The target is the response regulator protein VraR from Actinomycetes, and the sequence used here may cover only one domain of it. The site lies in the N-terminal part of the chain, where helical surfaces meet several neighbouring loops.

Target sequence: MIRIVLADDHELVRTGLRALAEHDGDIEVVAEAVNGRDAVAVVRGYRPDVVLMDIRMPILDGIAATREIVADPQLAGVRVVVLTTFDEDENVFGAIRAGAAGFLLKNITPDGLRSAIRTLAAGDALLSPSITRRILSSVARGIGSIRPELVAGLTEREREVLTRVGMGESNSEIGASLHISPATARTYVSRLLAALGARDRSQLVVLAYESGLVTPGSGGR

The starting design is a minibinder of 67 residues: PPKEHMTPDELGQLYVEVYVYLRFRGKKGLKDLSPEELEGLLQWIREKFGAPESVVEAFREAWRRQR

Backbone model:
Amino acid sequence: MIRIVLADDHELVRTGLRALAEHDGDIEVVAEAVNGRDAVAVVRGYRPDVVLMDIRMPILDGIAATREIVADPQLAGVRVVVLTTFDEDENVFGAIRAGAAGFLLKNITPDGLRSAIRTLAAGDALLSPSITRRILSSVARGIGSIRPELVAGLTEREREVLTRVGMGESNSEIGASLHISPATARTYVSRLLAALGARDRSQLVVLAYESGLVTPGSGGR
Amino acid sequence: PPKEHMTPDELGQLYVEVYVYLRFRGKKGLKDLSPEELEGLLQWIREKFGAPESVVEAFREAWRRQR
């Protein structure tokens, strides 16, 4: 049983997402929250596998709530996924920098939602290459200066893998690009997480942009 | 033609799509719709989802209650 929390202040969203998530019987919504303060409290109390976190909430917004959850060592197994519409692009980047494992469109397909939850619960990073590229490219245009020192300790191969992650490639696509198996690409991504102190793949995308390995507008192919 | 029933997946998706519809029009919820805007939403629900009139009327009732 995969246990999730829904944090969104809109009843339509909570009602819809609950129905979609619980449809197959392997995912249970164990709590809901309507503001970020309550979201942090219920996450601490329930310790879900995944939190679906709206960005715009009263009292404590989803970015601040994500940061509090990620900073808590007792919640290290909890994955936060931000919910977005495309008109919230700037806030999604801030949430990813705060430690969110990725993002979903609120109007994702029913199967897409369940697949994303299962992926995160299994300990994989959720990366939607097209959404990630669009949002990070749009917001990265506001990064003031690159910090090459962030990746100074990486081997050339690790930098190649990180560049591909920053371009939004899946492990399968990285494997094709670098002539390695998807499993080997996954191993490199895991090593990058450890080497760079990144919580998940979305943090690697941020580091690729902040270090200058990927420049704004270059990740779309 | 309109469906006789919507599955739980179809209803769940409808609720989320209505939220997105409202958001892209600058509305926070159903209560923020004028009667003309409500009729536009209800027609969109019929066309996009093939929703039965019972579902369409549930949204109208929710709008009436929230005003």
């Amino acid at each position: 049983m995969i246990r999730i929390v829904l944090a969104d202040d809109h009843e339509l969203v909570r009602t819809g997402l609950r129905a979609l998530a619980e449809h197959d019987g392997d995912i249970e919504v164990v709590a809901e929250a309507v503001n970020g303060r309550d979201a942090v409290a219920v996450v601490r109390g329930y310790r879900p596998d995944v939190v679906l976190m709206d960005i715009r909430m009263p009292i404590l917004d989803g970015i601040a709530a994500t940061r509090e959850i990620v900073a808590d060592p007792q919640l290290a197994g909890v994955r936060v996924v931000v919910l977005t519409t495309f008109d919230e692009d700037e806030n999604v980047f801030g949430a990813i920098r705060a430690g969110a494992a990725g993002f979903l469109l609120k109007n994702i397909t029913p199967d897409g939602l369940r697949s994303a939850i299962r992926t995160l619960a299994a300990g994989d990073a959720l990366l939607s290459p097209s959404i990630t590229r669009r949002i990070l490219s749009s917001v990265a245009r506001g990064i003031g200066s690159i910090r090459p020192e962030l990746v100074a300790g990486l081997t050339e191969r690790e930098r190649e893998v990180l560049t591909r992650v920053g371009m939004g490639e899946s492990n399968s696509e990285i494997g094709a690009s670098l002539h390695i198996s998807p499993a080997t690409a996954r191993t490199y991504v895991s090593r990058l997480l450890a080497a760079l102190g990144a919580r998940d793949r979305s943090q690697l995308v941020v580091l690729a942009y902040e270090s200058g390995l990927v420049t704004p507008g270059s990740g779309g192919r | 033609p309109p469906k006789e029933h919507m599955t739980p997946d179809e209803l769940g998706q409808l609720y989320v799509e209505v939220y997105v519809y409202l958001r892209f029009r600058g509305k926070k919820g159903l209560k923020d719709l004028s009667p003309e805007e409500l009729e536009g939403l209800l027609q969109w629900i019929r066309e996009k989802f093939g929703a039965p009139e019972s579902v369409v009327e549930a949204f109208r009732e929710a709008w009436r209650r929230q005003r």

All structures and binding outcomes here come from computation, and none has been measured. Each candidate is built on and compared with the working design, the best one so far. At first this is the starting design, which the model cannot place reliably on the target.

The first candidate, V16F in the binder's first helix, is predicted to be deleterious. It swaps a small branched side chain for an aromatic ring, but neither version has a dependable pose, so contacts cannot explain the decline.

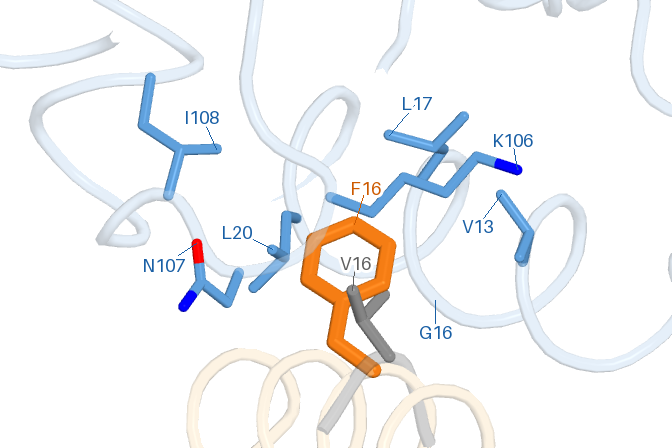
V16F with target Val13, Gly16, Leu17 and Leu20; in the close-ups the old side chain is gray, the new one orange and the target's residues blue. Throughout, dashed lines are the polar contacts of just the one model drawn; only those that persist from model to model count as bonds in the text.

Q13H, a turn earlier on the same helix, is predicted to be neutral. The binder's placement is as uncertain with histidine as with glutamine, and the substitution is set aside.

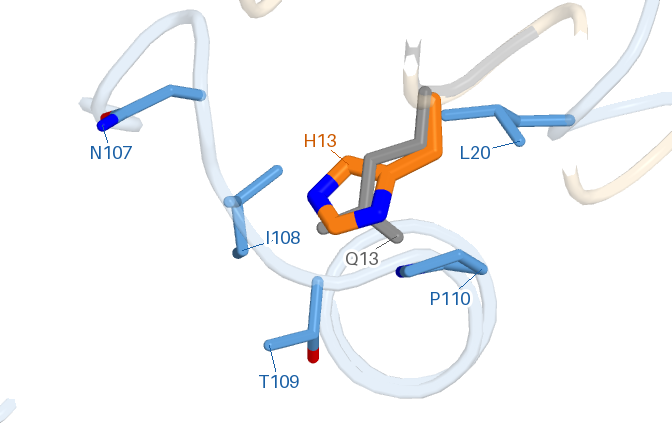
Q13H with target Leu20, Thr109 and Pro110.

Pairing Y19N in the first helix with K28H in the following loop is predicted to be deleterious. The binder gives up a large aromatic side chain and a positive charge. With no reliable pose before or after, the cause remains open.

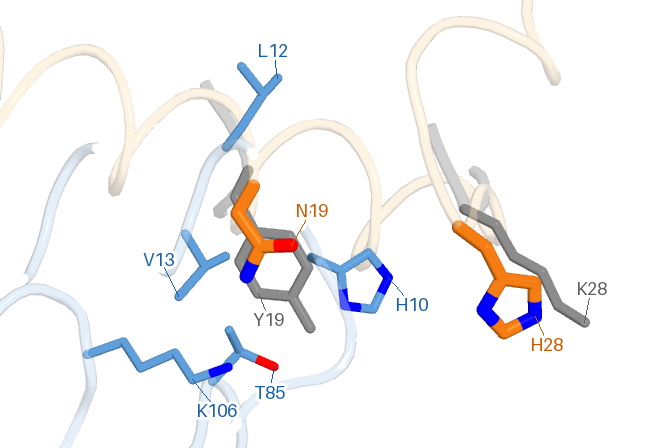
Y19N and K28H with target His10, Leu12, Val13 and Lys106.

For E17N, the prediction is deleterious. A shorter, uncharged side chain replaces a glutamate on the first helix, again with no trustworthy contacts to interpret. The starting design remains the working design.

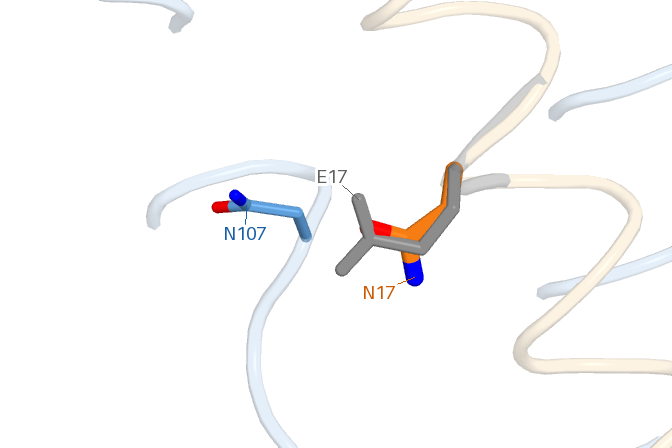
E17N beside target Asn107.

V16L is predicted to be strongly beneficial. The binder now takes a defined position, with its Leu16 against target Val13, Gly16 and Leu17. Glycine leaves room on a helix surface, and leucine, which reaches farther than valine and is more pliable than phenylalanine, plausibly suits this shallow nonpolar patch. This candidate becomes the working design.

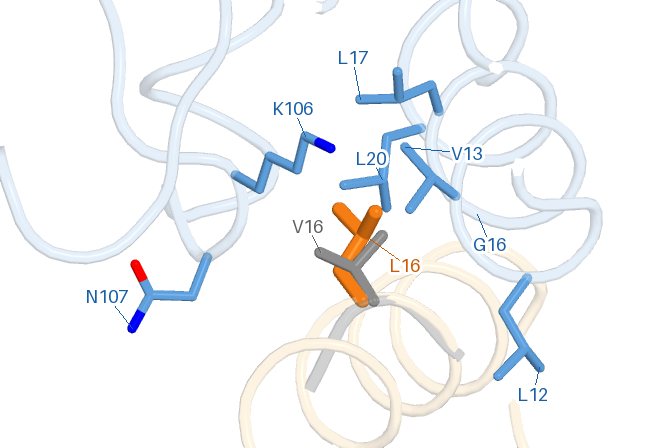
V16L with target Val13, Gly16, Leu17 and Lys106.

On its own, Y19N is predicted to be strongly deleterious. Binder Tyr19 lies against target His10, Leu12, Val13 and Lys106 and forms a hydrogen bond to that lysine, whereas asparagine retains only the Val13 contact. The ring appears to span a gap between target helix and loops that a short amide cannot cover.

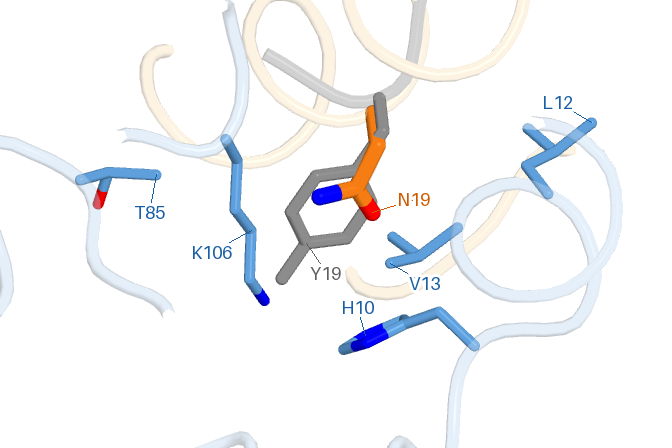
Y19N with target His10, Leu12, Val13 and Lys106.

Together, Q13H and G29D are predicted to be beneficial. Binder His13 rests on target Pro110, as glutamine does. In the binder's loop, Gly29 has no lasting partner, while Asp29 forms a hydrogen bond to target His10. Elsewhere, binder Asp9 loses contact with target Leu20. The new bond is a likely source of the gain, though G29D is not tested alone. Both substitutions are carried forward.

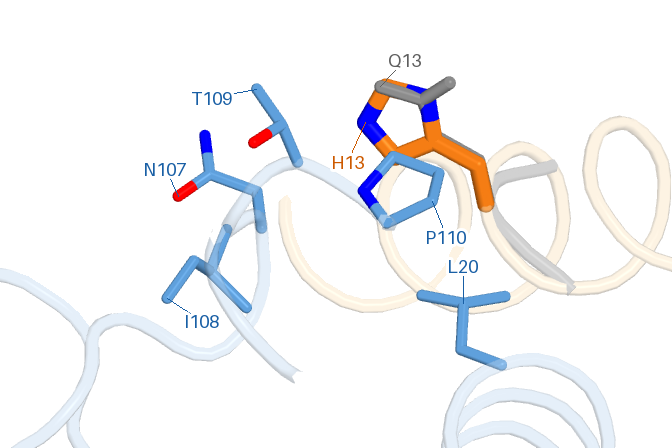
Q13H with target Asn107, Ile108, Thr109 and Pro110.

The candidate carrying D9E and L16V is predicted to be deleterious. Like aspartate, binder Glu9 touches target His23 and Pro110 and forms a salt bridge with Arg114. It adds a hydrogen bond to His23 but approaches the like charge of target Asp111. Binder Val16 trades target Val13 for Lys106, and binder Arg23 loses both its salt bridge to target Asp87 and its close approach to Lys106. Either substitution could contribute to the decline.

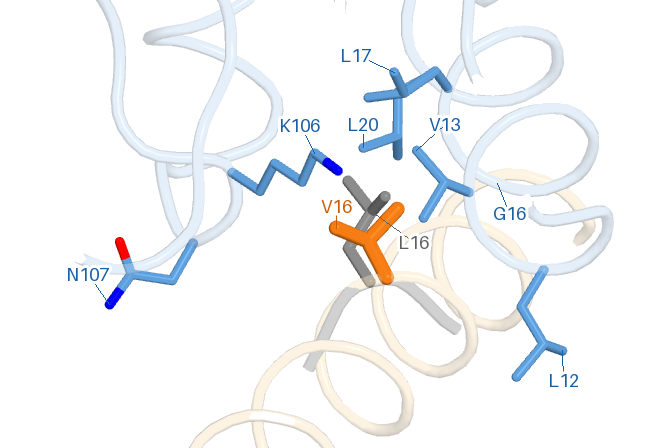
L16V with target Val13, Gly16, Leu17 and Lys106.

G12A with Y19W is predicted to be strongly deleterious, and the binder no longer has a reliable pose. Its Gly12 only grazes target Gly16, Ala19 and Leu20, where an added methyl group might crowd the helices. Tryptophan might also be too large for the place Tyr19 occupies among target His10, Val13 and Lys106. The two effects cannot be separated.

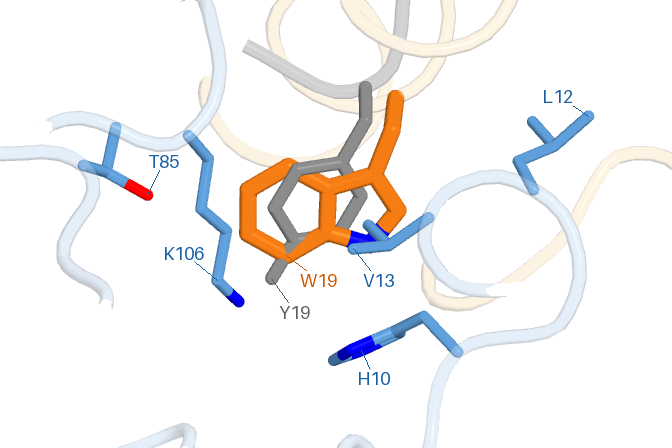
Y19W with target His10, Val13, Thr85 and Lys106.

L16V alone is predicted to be strongly deleterious. Valine keeps target Gly16 and Leu17 and picks up Lys106, but loses Val13. In this working design, leucine's reach to Val13 seems to matter a good deal.

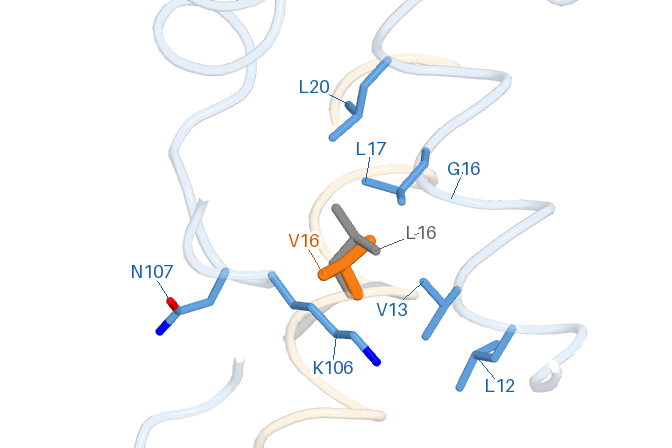
L16V with target Val13, Gly16, Leu17 and Leu20.

Combining L16M and R23P is predicted to be strongly deleterious and leaves the binder's position unresolved. Methionine puts a more flexible chain where leucine meets the nonpolar patch. Binder Arg23, although near target Arg56 and Lys106, forms salt bridges with target Asp87 and Glu88. Proline removes that charge and may distort the first helix, but methionine's share of the loss is unknown.

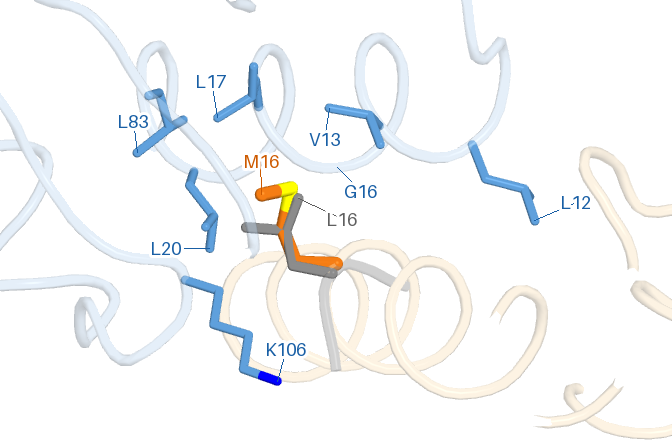
L16M with target Val13, Leu17, Leu20 and Leu83.

Y15T and V20H, both in the first helix, are jointly predicted to be strongly deleterious. Binder Thr15 meets target Leu12, Thr15 and Gly16, as the much larger tyrosine does. Binder His20 keeps valine's contacts with target Lys106 and Asn107 and adds a hydrogen bond to the Lys106 backbone. Further hydrogen bonds appear elsewhere, but binder Phe24 leaves target Phe86, the backbone of binder Lys28 loses its bond to target His10, and binder Asp9 nears target Asp111. The added polar contacts apparently fail to offset the disturbed fit.

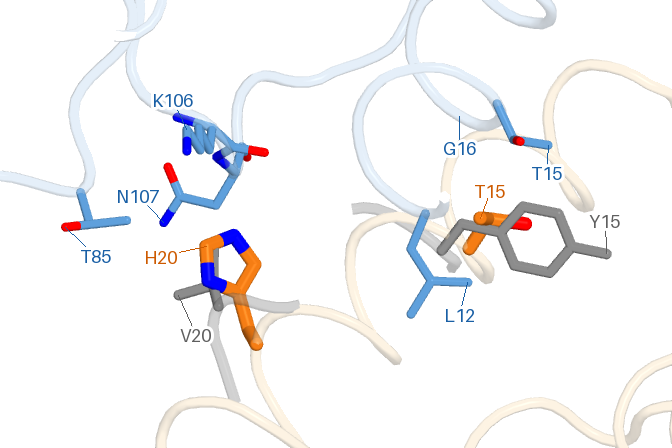
Y15T and V20H with target Leu12, Thr15, Lys106 and Asn107.

E17Q with L22M is predicted to be beneficial. Binder Glu17 only brushes target Asn107, while Gln17 forms a hydrogen bond to the backbone of target Lys106. An amide can donate to a backbone carbonyl, which a carboxylate cannot. Binder Met22, like leucine, scarcely reaches target Leu12.

The surrounding contacts shift too: binder Leu16 gains target Lys106 and binder Arg23 gains target Phe86, while binder Tyr15 and Leu16 leave target Gly16 and binder Asp9 leaves target Pro110. Gln17 offers the more obvious explanation, but neither substitution is isolated. Both enter the working design.

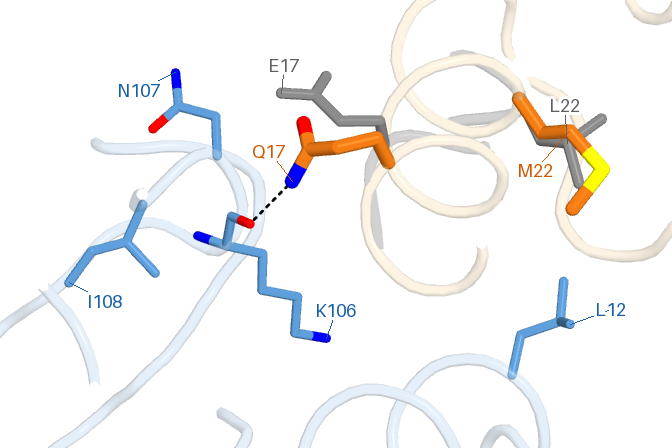
E17Q and L22M with target Leu12, Lys106 and Asn107.

For H13W with V20E, the prediction is strongly deleterious. Binder Trp13 extends beyond target Pro110 onto Asn107, Ile108 and Thr109. Binder Glu20, however, gives up valine's packing against target Lys106 and only skims Thr85. Binder Leu16 and Gln17 also lose Lys106, and binder Arg23 loses target Phe86. Either the bulky ring or the new charge may displace the helix from this lysine.

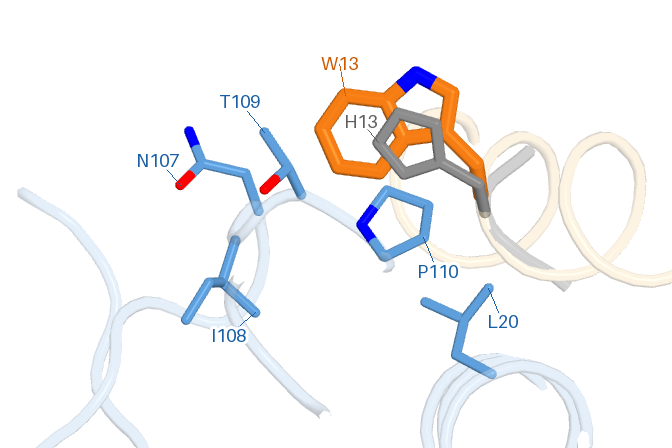
H13W with target Asn107, Ile108, Thr109 and Pro110.

L16V combined with W44F is predicted to be neutral. Binder Val16 exchanges target Val13 for Gly16 and keeps Leu17 and Lys106. Position 44, in the binder's second helix, makes no persistent target contact with either ring. The hydrogen bond from Gln17 may now make leucine less necessary, although compensation by Phe44 cannot be excluded. The working design is unchanged.

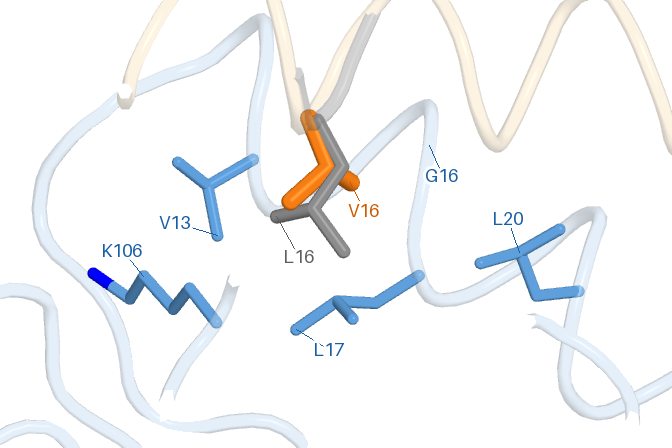
L16V with target Val13, Gly16, Leu17 and Lys106.

The single loop substitution D29T is predicted to be strongly deleterious. Binder Asp29 forms a hydrogen bond to target His10, and with threonine the whole binder loses its dependable placement. A branched, uncharged side chain probably cannot reproduce the carboxylate's interaction, or it may alter the shape of the loop.

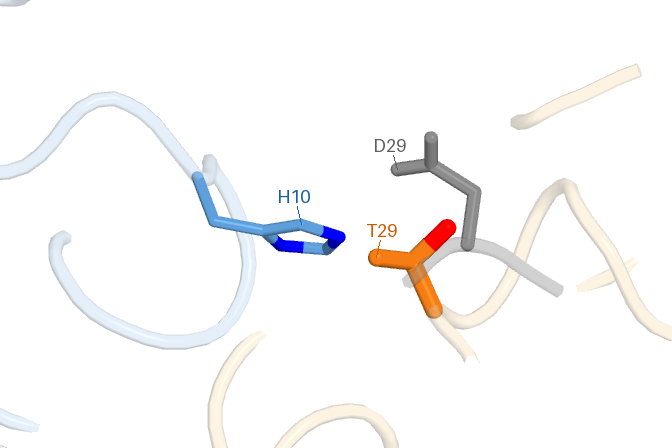
D29T, laid onto the working design's pose, beside target His10.

L16V together with F24A is predicted to be neutral. Valine again touches target Gly16 in place of Val13, and binder Ala24 lacks the contacts that phenylalanine makes with target Thr85 and Phe86. The contacts do not explain why these losses are tolerated, and neither substitution is kept.

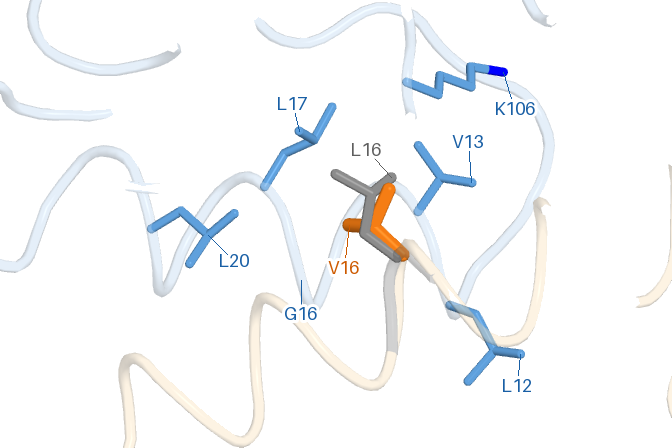
L16V with target Leu12, Val13, Gly16 and Leu17.

D9P with Q17H is predicted to be strongly deleterious. Binder Pro9 still touches target His23 but cannot form aspartate's salt bridge to Arg114. Binder His17 leans on target Asn107 and lacks glutamine's hydrogen bond to the Lys106 backbone, while binder Leu16 regains target Gly16. Losing either polar link could account for the result.

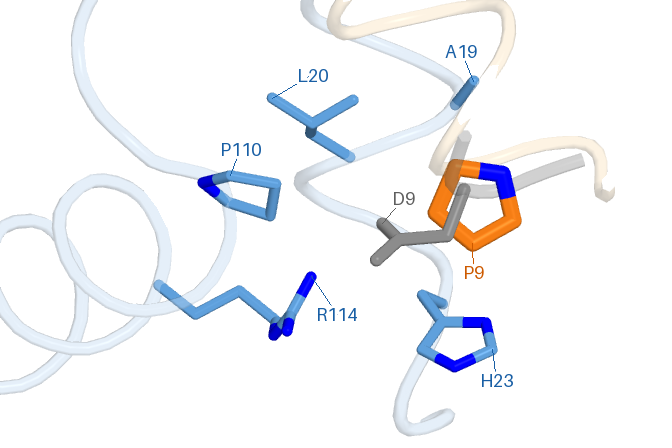
D9P with target His23, Pro110 and Arg114.

The best design overall carries Q13H, V16L, E17Q, L22M and G29D. It is predicted to be far better than the start, and its interface is modelled with confidence.

Final sequence: PPKEHMTPDELGHLYLQVYVYMRFRGKKDLKDLSPEELEGLLQWIREKFGAPESVVEAFREAWRRQR

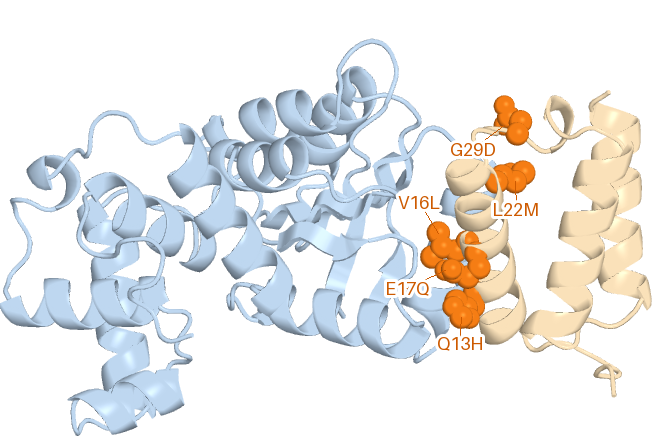
The final complex, with the target pale blue, the binder pale orange and the side chains that differ from the start as orange spheres.

The predictions favor a binder that lays one helix across target Val13, Leu17 and Lys106, with nonpolar side chains at the centre and polar links around them. At binder position 19 they favor tyrosine, which spans target His10, Val13 and Lys106. Leucine is the most dependable choice at position 16, since valine matches it only in paired substitutions made once Gln17 and Met22 are present. Binder Tyr15, on target Leu12 and Thr15, and binder Val20, on target Lys106, complete this centre, though their importance is inferred only from combined changes.

Among the polar links, the best supported is the carboxylate of binder Asp29 facing target His10. The predictions also favor designs with an amide at position 17 for the target Lys106 backbone and a short acidic side chain at position 9 for target Arg114. Position 13 reaches target Pro110 with either glutamine or histidine, and the ring of binder Phe24 appears dispensable in the one setting tested.

The clearest things to avoid are asparagine at binder position 19 and threonine at 29, followed by phenylalanine at 16. Paired substitutions also argue, less directly, against proline in the first helix, extra bulk at positions 12, 13 and 19, and polar or charged side chains at 20. Added contacts are not enough in themselves: the predictions favor designs that keep their hold on target His10 and Lys106.